Scientist: The target is a bacterial restriction endonuclease subunit S: MFGYAVVKFGDIASITRGASPRPIKRYITSSEQGINWIKIGDAGINTKYITQTAERITIEGAEKSRKVKKGDFILSNSMSFGRPYILQIDGCIHDGWLSISDFEDYFVPDYLYHLLSSDSLQNEMGKKASFGGAIQNLNAEIVRSLELQIPSIDEQRRIIDLLDKFEVICNDLQSGIPAEIEKRQKQYEYYRDKLLSFKEL

The starting nanobody, numbered sequentially, is: EVQLVESGGGLVQPGRSLTLSCAASGSTSNILAEGWYRQAPGKQRELVAAIYDDDLDYADSVKGRFTISRDNAKNSIYLQMNSLRPEDTALYYCARLLDGSDDYYYWGQGTQVTVSS

Modelled complex:
């Protein structure tokens, strides 16, 4: 077994909802001095990073929004239930996002990405957002309440190295038939979740 | 108070198209988000597509095949579903979140889509 601490996410990171300047059409701009307006549609299929935006907003609009910086995580919060992305750009996010920052003392970014993407944590977020048979927004309080297992930074790096090795093997085999590609992706996801749960390895 | 009524579901062959409609009655001010979810037997309800102001969100499994749209005059949203697959079989719900309602969607009763080979 690996050593780890269990903490609430909100105790070790800043988790904040985005904000929209309204009406947004007033603030959309083509100016080179405009601020990146980060939308869920700016993410491609199966992407980890947000690298560019289709639209920008004015400086006035940005002052009425939530500013975020390169290296922050964002989660889609109200319709997509906790899909994580890592920003490679600065910008602003609307109120359909949560931002996660100030985590670096506790998490290597790639480790946090794998943790947030894991089936177990994704299911927990979905379950908490589905209270009483009604589907609720994945709000900041739900995400702050997540109990996370945090190994030492060195152990996180070891786990990332193992996951990267499995991922390379799975990607090298993706030239096969679609059914085999899907099977190997499920194997990768199973081992990722086992490693991140800190149970038998 | 908001009431949502879905329509347009049915039985279709794989590769075909279907358009779902969702009409809303009641308050139309302060809409934060609206969209489509689906639930297959034995699974949790999952996002299909959503509109957040000027932003669109799609599940990865439907990107490029499904298109969500809104008609504000009719207080309605639509889901154009192209290239349907058996795994799209589910009960489809529309949902609406009003600004100031942080934790809840309003839901319709759902419309069944069955894609059979």
């Amino acid at each position: 077994m690996f050593g780890y601490a269990v903490v609430k996410f909100g105790d070790i990171a800043s988790i904040t909802r985005g904000a929209s300047p309204r009406p947004i059409k007033r603030y959309i701009t083509s100016s080179e001095q405009g601020i990146n307006w980060i939308k869920i549609g700016d993410a491609g299929i199966n992407t980890k990073y947000i690298t560019q935006t289709a639209e920008r907003i004015t400086i006035e609009g940005a002052e009425k929004s939530r500013k975020v910086k390169k290296g922050d995580f964002i989660l889609s919060n109200s319709m997509s239930f906790g899909r994580p992305y890592i920003l490679q750009i600065d910008g602003c996010i609307h109120d359909g996002w949560l931002s996660i920052s100030d985590f670096e003392d506790y998490f290597v970014p790639d480790y946090l990405y794998h943790l947030l993407s894991s089936d177990s944590l994704q299911n927990e977020m979905g379950k908490k957002a589905s209270f009483g048979g009604a589907i609720q927004n994945l709000n900041a309080e739900i995400v702050r309440s997540l109990e996370l297992q945090i190994p030492s930074i060195d152990e996180q790096r070891r786990i990332i190295d193992l996951l990267d090795k499995f991922e390379v093997i799975c990607n090298d085999l993706q030239s096969g038939i679609p059914a085999e590609i899907e099977k190997r992706q499920k194997q990768y996801e199973y081992y990722r979740d086992k490693l991140l749960s800190f149970k038998e390895l | 108070e908001v009431q949502l009524v879905e329509s347009g579901g049915g039985l279709v062959q794989p590769g075909r198209s279907l358009t779902l409609s969702c009409a809303a009655s009641g308050s139309t001010s302060n809409i934060l988000a609206e969209g489509w979810y689906r639930q297959a037997p034995g699974k949790q309800r999952e996002l299909v597509a959503a509109i957040y102001d000027d932003d669109l969100d799609y599940a990865d499994s439907v990107k490029g095949r499904f298109t969500i749209s809104r008609d504000n005059a009719k207080n309605s949203i639509y889901l154009q579903m192209n290239s349907l697959r058996p795994e799209d079989t589910a009960l489809y719900y529309c949902a609406r979140l009003l600004d100031g309602s942080d934790d809840y969607y309003y839901w319709g009763q759902g419309t069944q889509v069955t894609v059979s080979s």

Colleague: All structures and binding effects here are computed predictions, not laboratory measurements.

Scientist: What does the nanobody mutation D55L do?

Colleague: D55 lies against target K39 and hydrogen-bonds to H94 and the backbone of I40 and G41. Predicted affinity is much lower with leucine, so the starting design stays. No reliable pose emerges, plausibly because leucine's side chain cannot form those bonds.

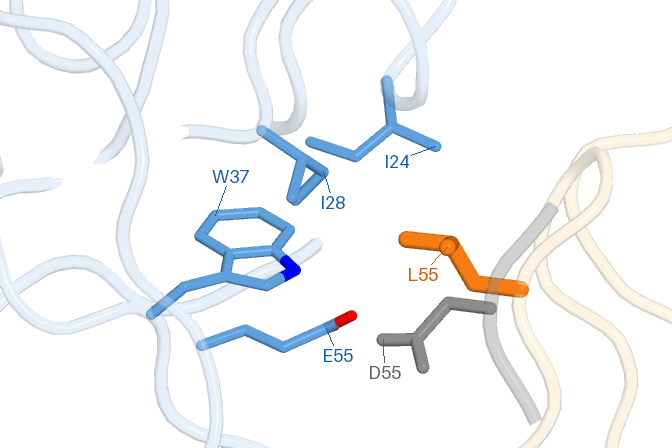
D55L near target I24, I28, W37 and E55 (blue), with the old side chain (gray) overlaid on the pose of the new (orange). Dashes in these pictures mark polar contacts in a single prediction; a bond that most other predictions lack is treated as absent in the text.

Scientist: And D53Q/D54Y/D55V/Y105M?

Colleague: Alongside D55's bonds, D53 pairs with target R22, D54 touches target I24, and Y105 meets target S78, M79 and Q136. This mutant is expected to reduce affinity sharply. Its placement is uncertain; losing three carboxylates may matter, but no mutation is singled out.

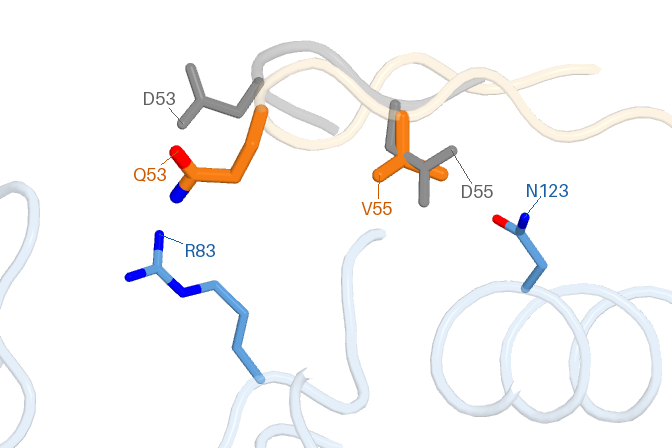
D53Q and D55V, old binder overlaid on the new pose, near target R83 and N123.

Scientist: What about Y52W?

Colleague: Y52 hydrogen-bonds to target S78 and rests against M79, H94 and G96. Tryptophan is expected to enhance affinity greatly, making this the best design so far. It gives up that bond and M79 but reaches target D95 and N137, so the broader ring probably covers these loops better.

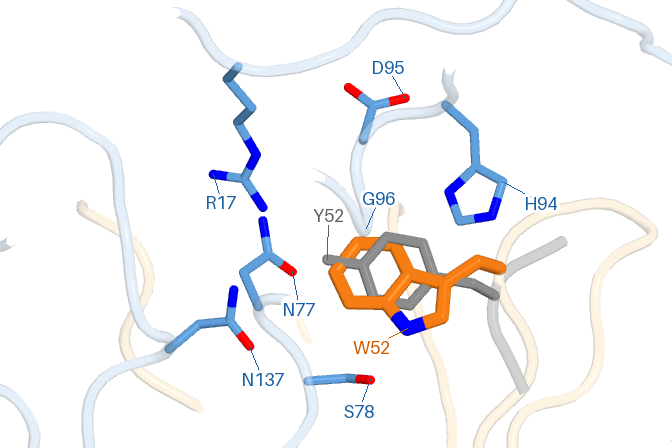
Y52W among target S78, H94, D95, G96 and N137.

Scientist: Building on that, L32I/A33F/W52D/Y105M?

Colleague: L32 grazes target R17, R22 and D95, A33 has no lasting contact, W52 covers its loop patch, and Y105 now lines target I135 to N137. Predicted affinity falls steeply, with no dependable pose. Removing two interface rings is a likely cause, though the effects cannot be separated.

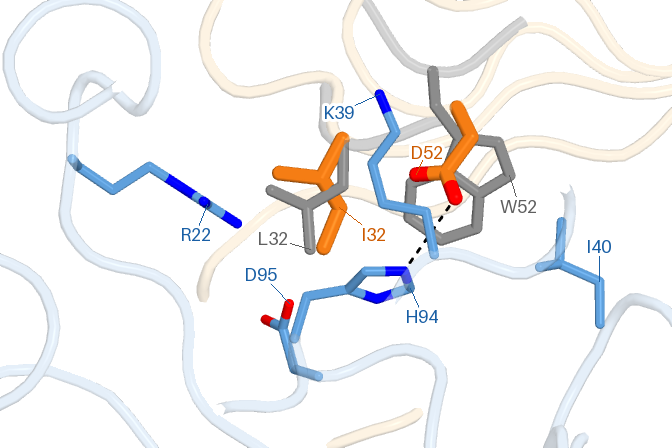
W52D and L32I, old binder overlaid on the new pose, near target R22, H94 and D95.

Scientist: How does S29D/L32I/A33M/D99E fare?

Colleague: Of these, only L32 touches the target, and lightly. Predicted affinity is higher, so all four join W52 in the best design so far. I32 settles against target R22 and D95, E99 brushes that arginine, and D29 and M33 make no lasting contact. Isoleucine's shape may fit better, but it cannot be credited alone.

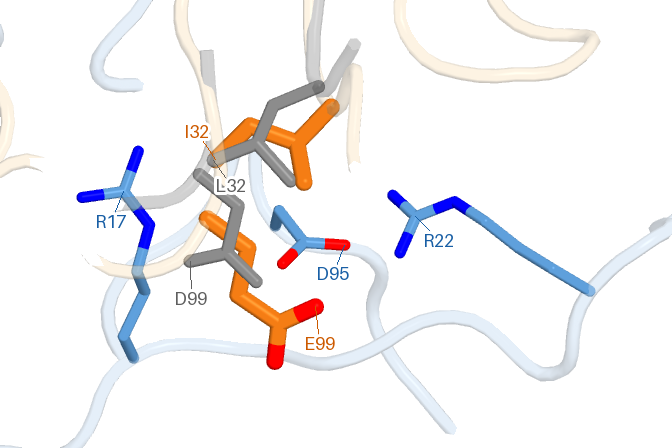
L32I and D99E beside target R17, R22 and D95.

Scientist: What does W52Y do in this setting?

Colleague: Here W52 hydrogen-bonds to target S78 and also covers H94, D95 and G96. Reverting is expected to reduce affinity, so tryptophan stays. Tyrosine touches the same residues without the bond. Since it also trails tryptophan in the starting design, where it has that bond, ring size seems the better explanation.

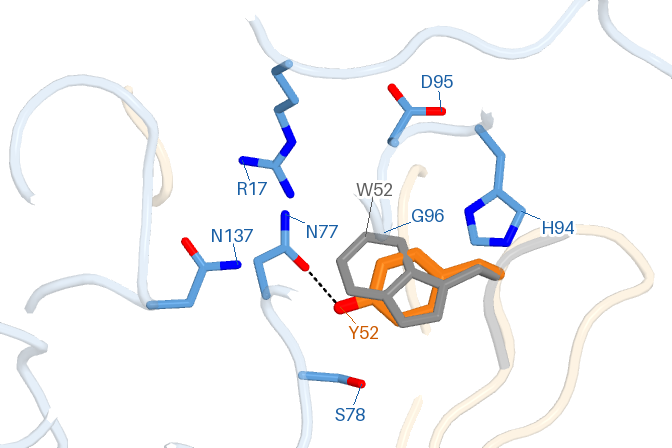
W52Y among target S78, H94, D95 and G96.

Scientist: And Y105Q?

Colleague: Y105 lies along target I135, Q136 and N137, hydrogen-bonding to N137. With glutamine, predicted affinity is far lower. Q105 only skims target N77, I135 and N137, and the nanobody shifts, suggesting that a flexible polar side chain cannot replace the ring's packing.

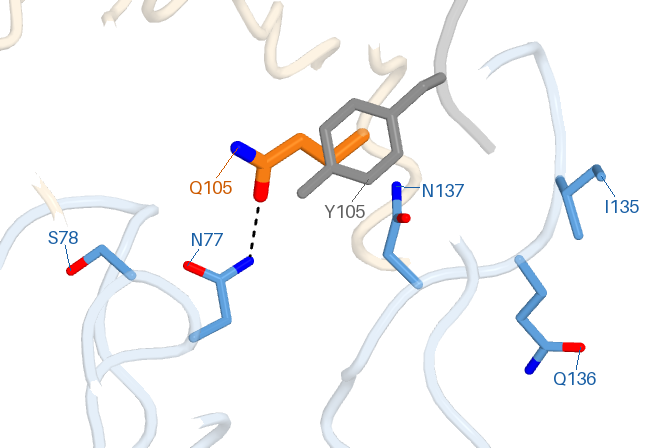
Y105Q beside target N77, I135, Q136 and N137.

Scientist: What about Y105T?

Colleague: It replaces the same ring along target I135 to N137, and is expected to reduce affinity. Threonine keeps only I135, which nanobody R45 stops touching. It probably offers too little nonpolar surface.

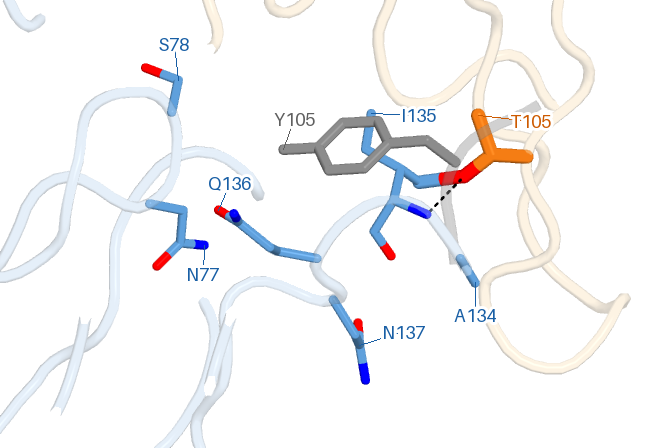
Y105T beside target I135, Q136 and N137.

Scientist: What happens with D54F?

Colleague: D54 touches target I24, hydrogen-bonds to W37 and forms a salt bridge with K39, though it sits near the like-charged E55. Predicted affinity drops a long way, and no pose can be trusted. Losing the polar links presumably outweighs any relief from repulsion.

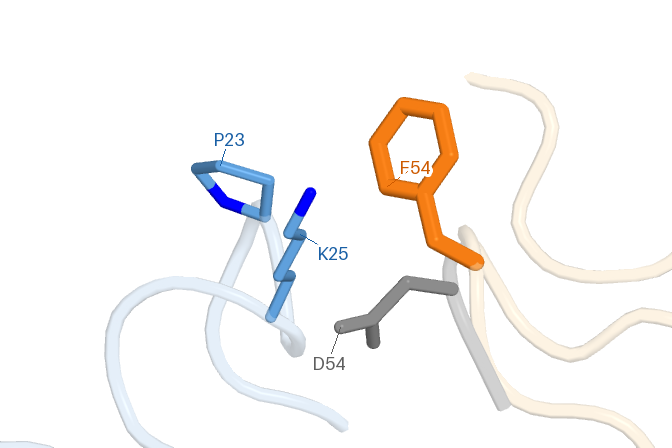
D54F, old binder overlaid on the new pose, near target P23 and K25.

Scientist: And Y105I?

Colleague: Again the tyrosine along target I135 to N137 goes. Predicted affinity is essentially unchanged, and Y105 is kept. Isoleucine leans on target M79 instead, suggesting that hydrophobic packing nearby can make up for the ring and its hydrogen bond.

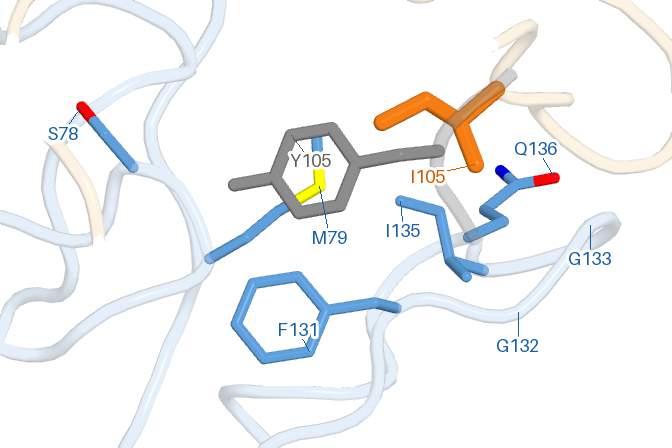
Y105I near target S78, M79, I135 and Q136.

Scientist: How about I31Y/I32Y/W52T/A59F?

Colleague: I31 grazes target R22, I32 meets target R22 and D95, W52 covers the patch around target H94, and A59 has no stable contact. The mutant is expected to reduce affinity severely. The nanobody sits differently, with none of the new residues steadily engaged. Losing tryptophan could contribute, but its share is unknown.

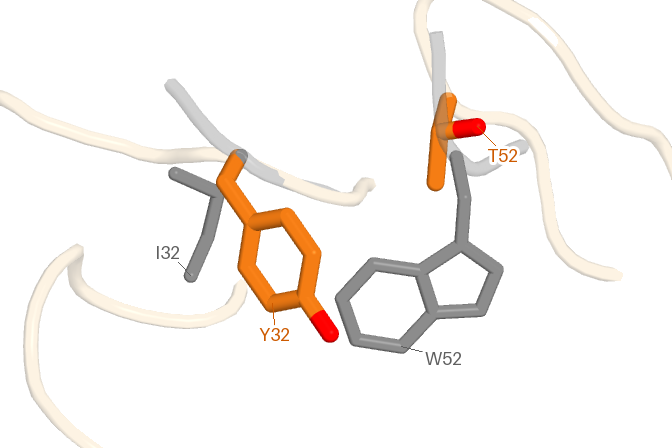
W52T and I32Y, old binder overlaid on the new pose, with no target residue close enough to draw.

Scientist: And D54N/L97K/D103E/Y105Q?

Colleague: D54 pairs with target K39, L97 and Y105 touch target N137, and D103 bonds to target R17, N137 and N139. Predicted affinity is lower. In a shifted pose, N54 trades its salt bridge for a hydrogen bond to target E55, K97 approaches the like-charged target R17, E103 retains only R17, and Q105 skims target I135. The loss is milder than with Y105Q alone, which the contacts don't clearly explain.

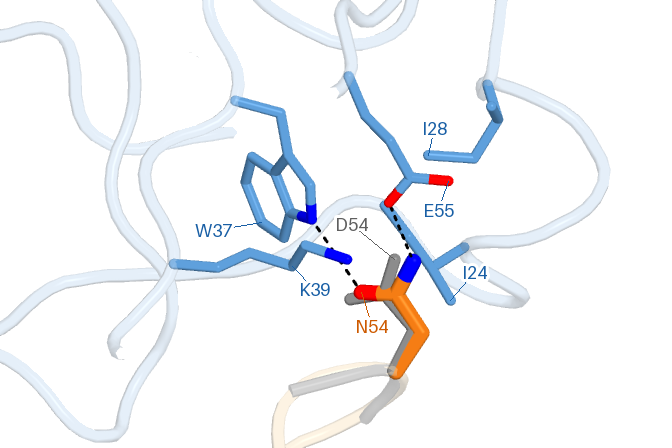
D54N among target I24, W37, K39 and E55.

Scientist: What does I31E/A50T/D55T/D103H do?

Colleague: I31 and A50 brush target R22 and S78 respectively, D55 bonds to target I40 and H94, and D103 pairs with target R17. A large reduction in affinity is expected. The pose changes: H103 lands among target I40, S78, H94, G96 and W97, while the other three lack lasting contacts. The lost aspartates may help set the original orientation.

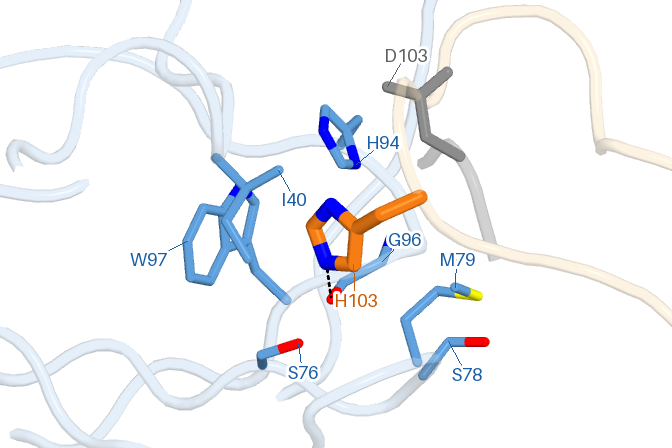
D103H, old binder overlaid on the new pose, among target I40, S78, H94 and W97.

Scientist: And W52Y/D55S/E99D/D102S?

Colleague: W52 and D55 both meet target H94, E99 grazes target R22, and D102's backbone bonds to target Q136. Predicted affinity is much lower, with no convincing pose. This fits the single mutants at 52 and 55, without isolating a cause.

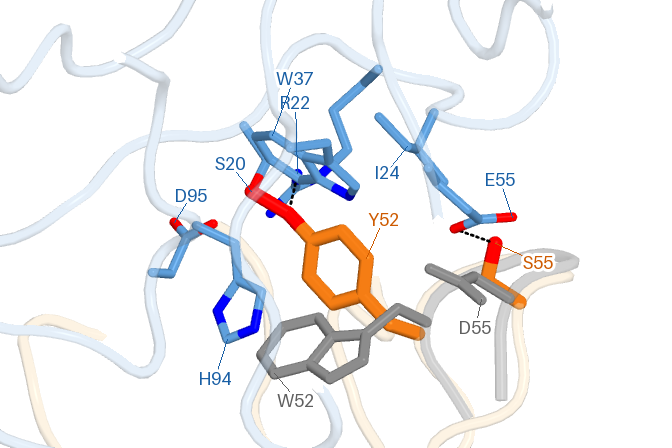
W52Y and D55S, old binder overlaid on the new pose, near target R22, W37, H94 and D95.

Scientist: What about I32Y alone?

Colleague: I32 nestles against target R22 and D95. Tyrosine is expected to reduce affinity greatly. It keeps D95 but swaps R22 for target R17. The ring may be too bulky, though that small contact change hardly explains so large a loss.

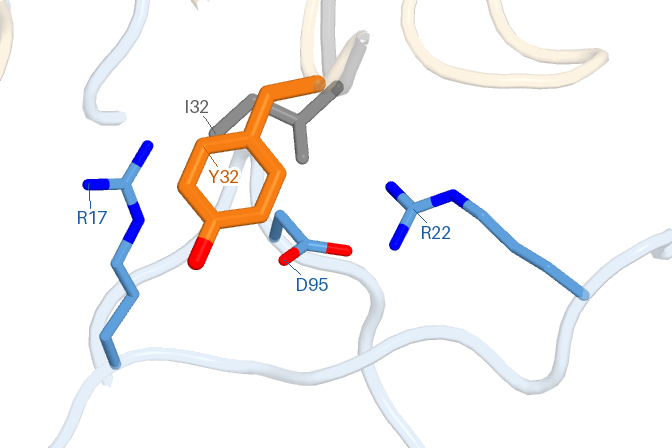
I32Y beside target R17, R22 and D95.

Scientist: Which design is best overall?

Colleague: The one carrying S29D/L32I/A33M/Y52W/D99E, with predicted affinity far above the start and an interface modelled with moderate confidence: EVQLVESGGGLVQPGRSLTLSCAASGSTDNIIMEGWYRQAPGKQRELVAAIWDDDLDYADSVKGRFTISRDNAKNSIYLQMNSLRPEDTALYYCARLLEGSDDYYYWGQGTQVTVSS

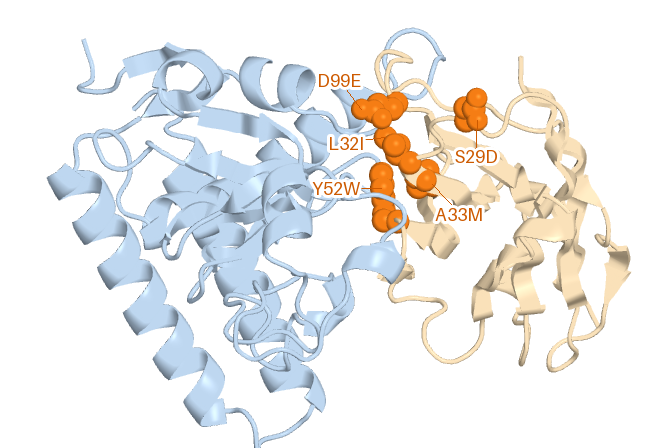
The final complex, target pale blue and nanobody pale orange, with mutated side chains as orange spheres.

Scientist: So what does this target want from a binder?

Colleague: The predictions favor tryptophan at 52, over the target loops bearing S78 and H94, followed by an acidic CDR2 stretch. There, D54 pairs with target K39 and D55 bonds to target H94 and the I40 backbone. D53 and D103 pair with target arginines, though neither is mutated alone. Position 105 suits a sizeable hydrophobic side chain, tyrosine or isoleucine, and position 32 suits isoleucine. The predictions argue against hydrophobic replacements at 54 or 55, smaller residues at 52, glutamine or threonine at 105, and tyrosine at 32.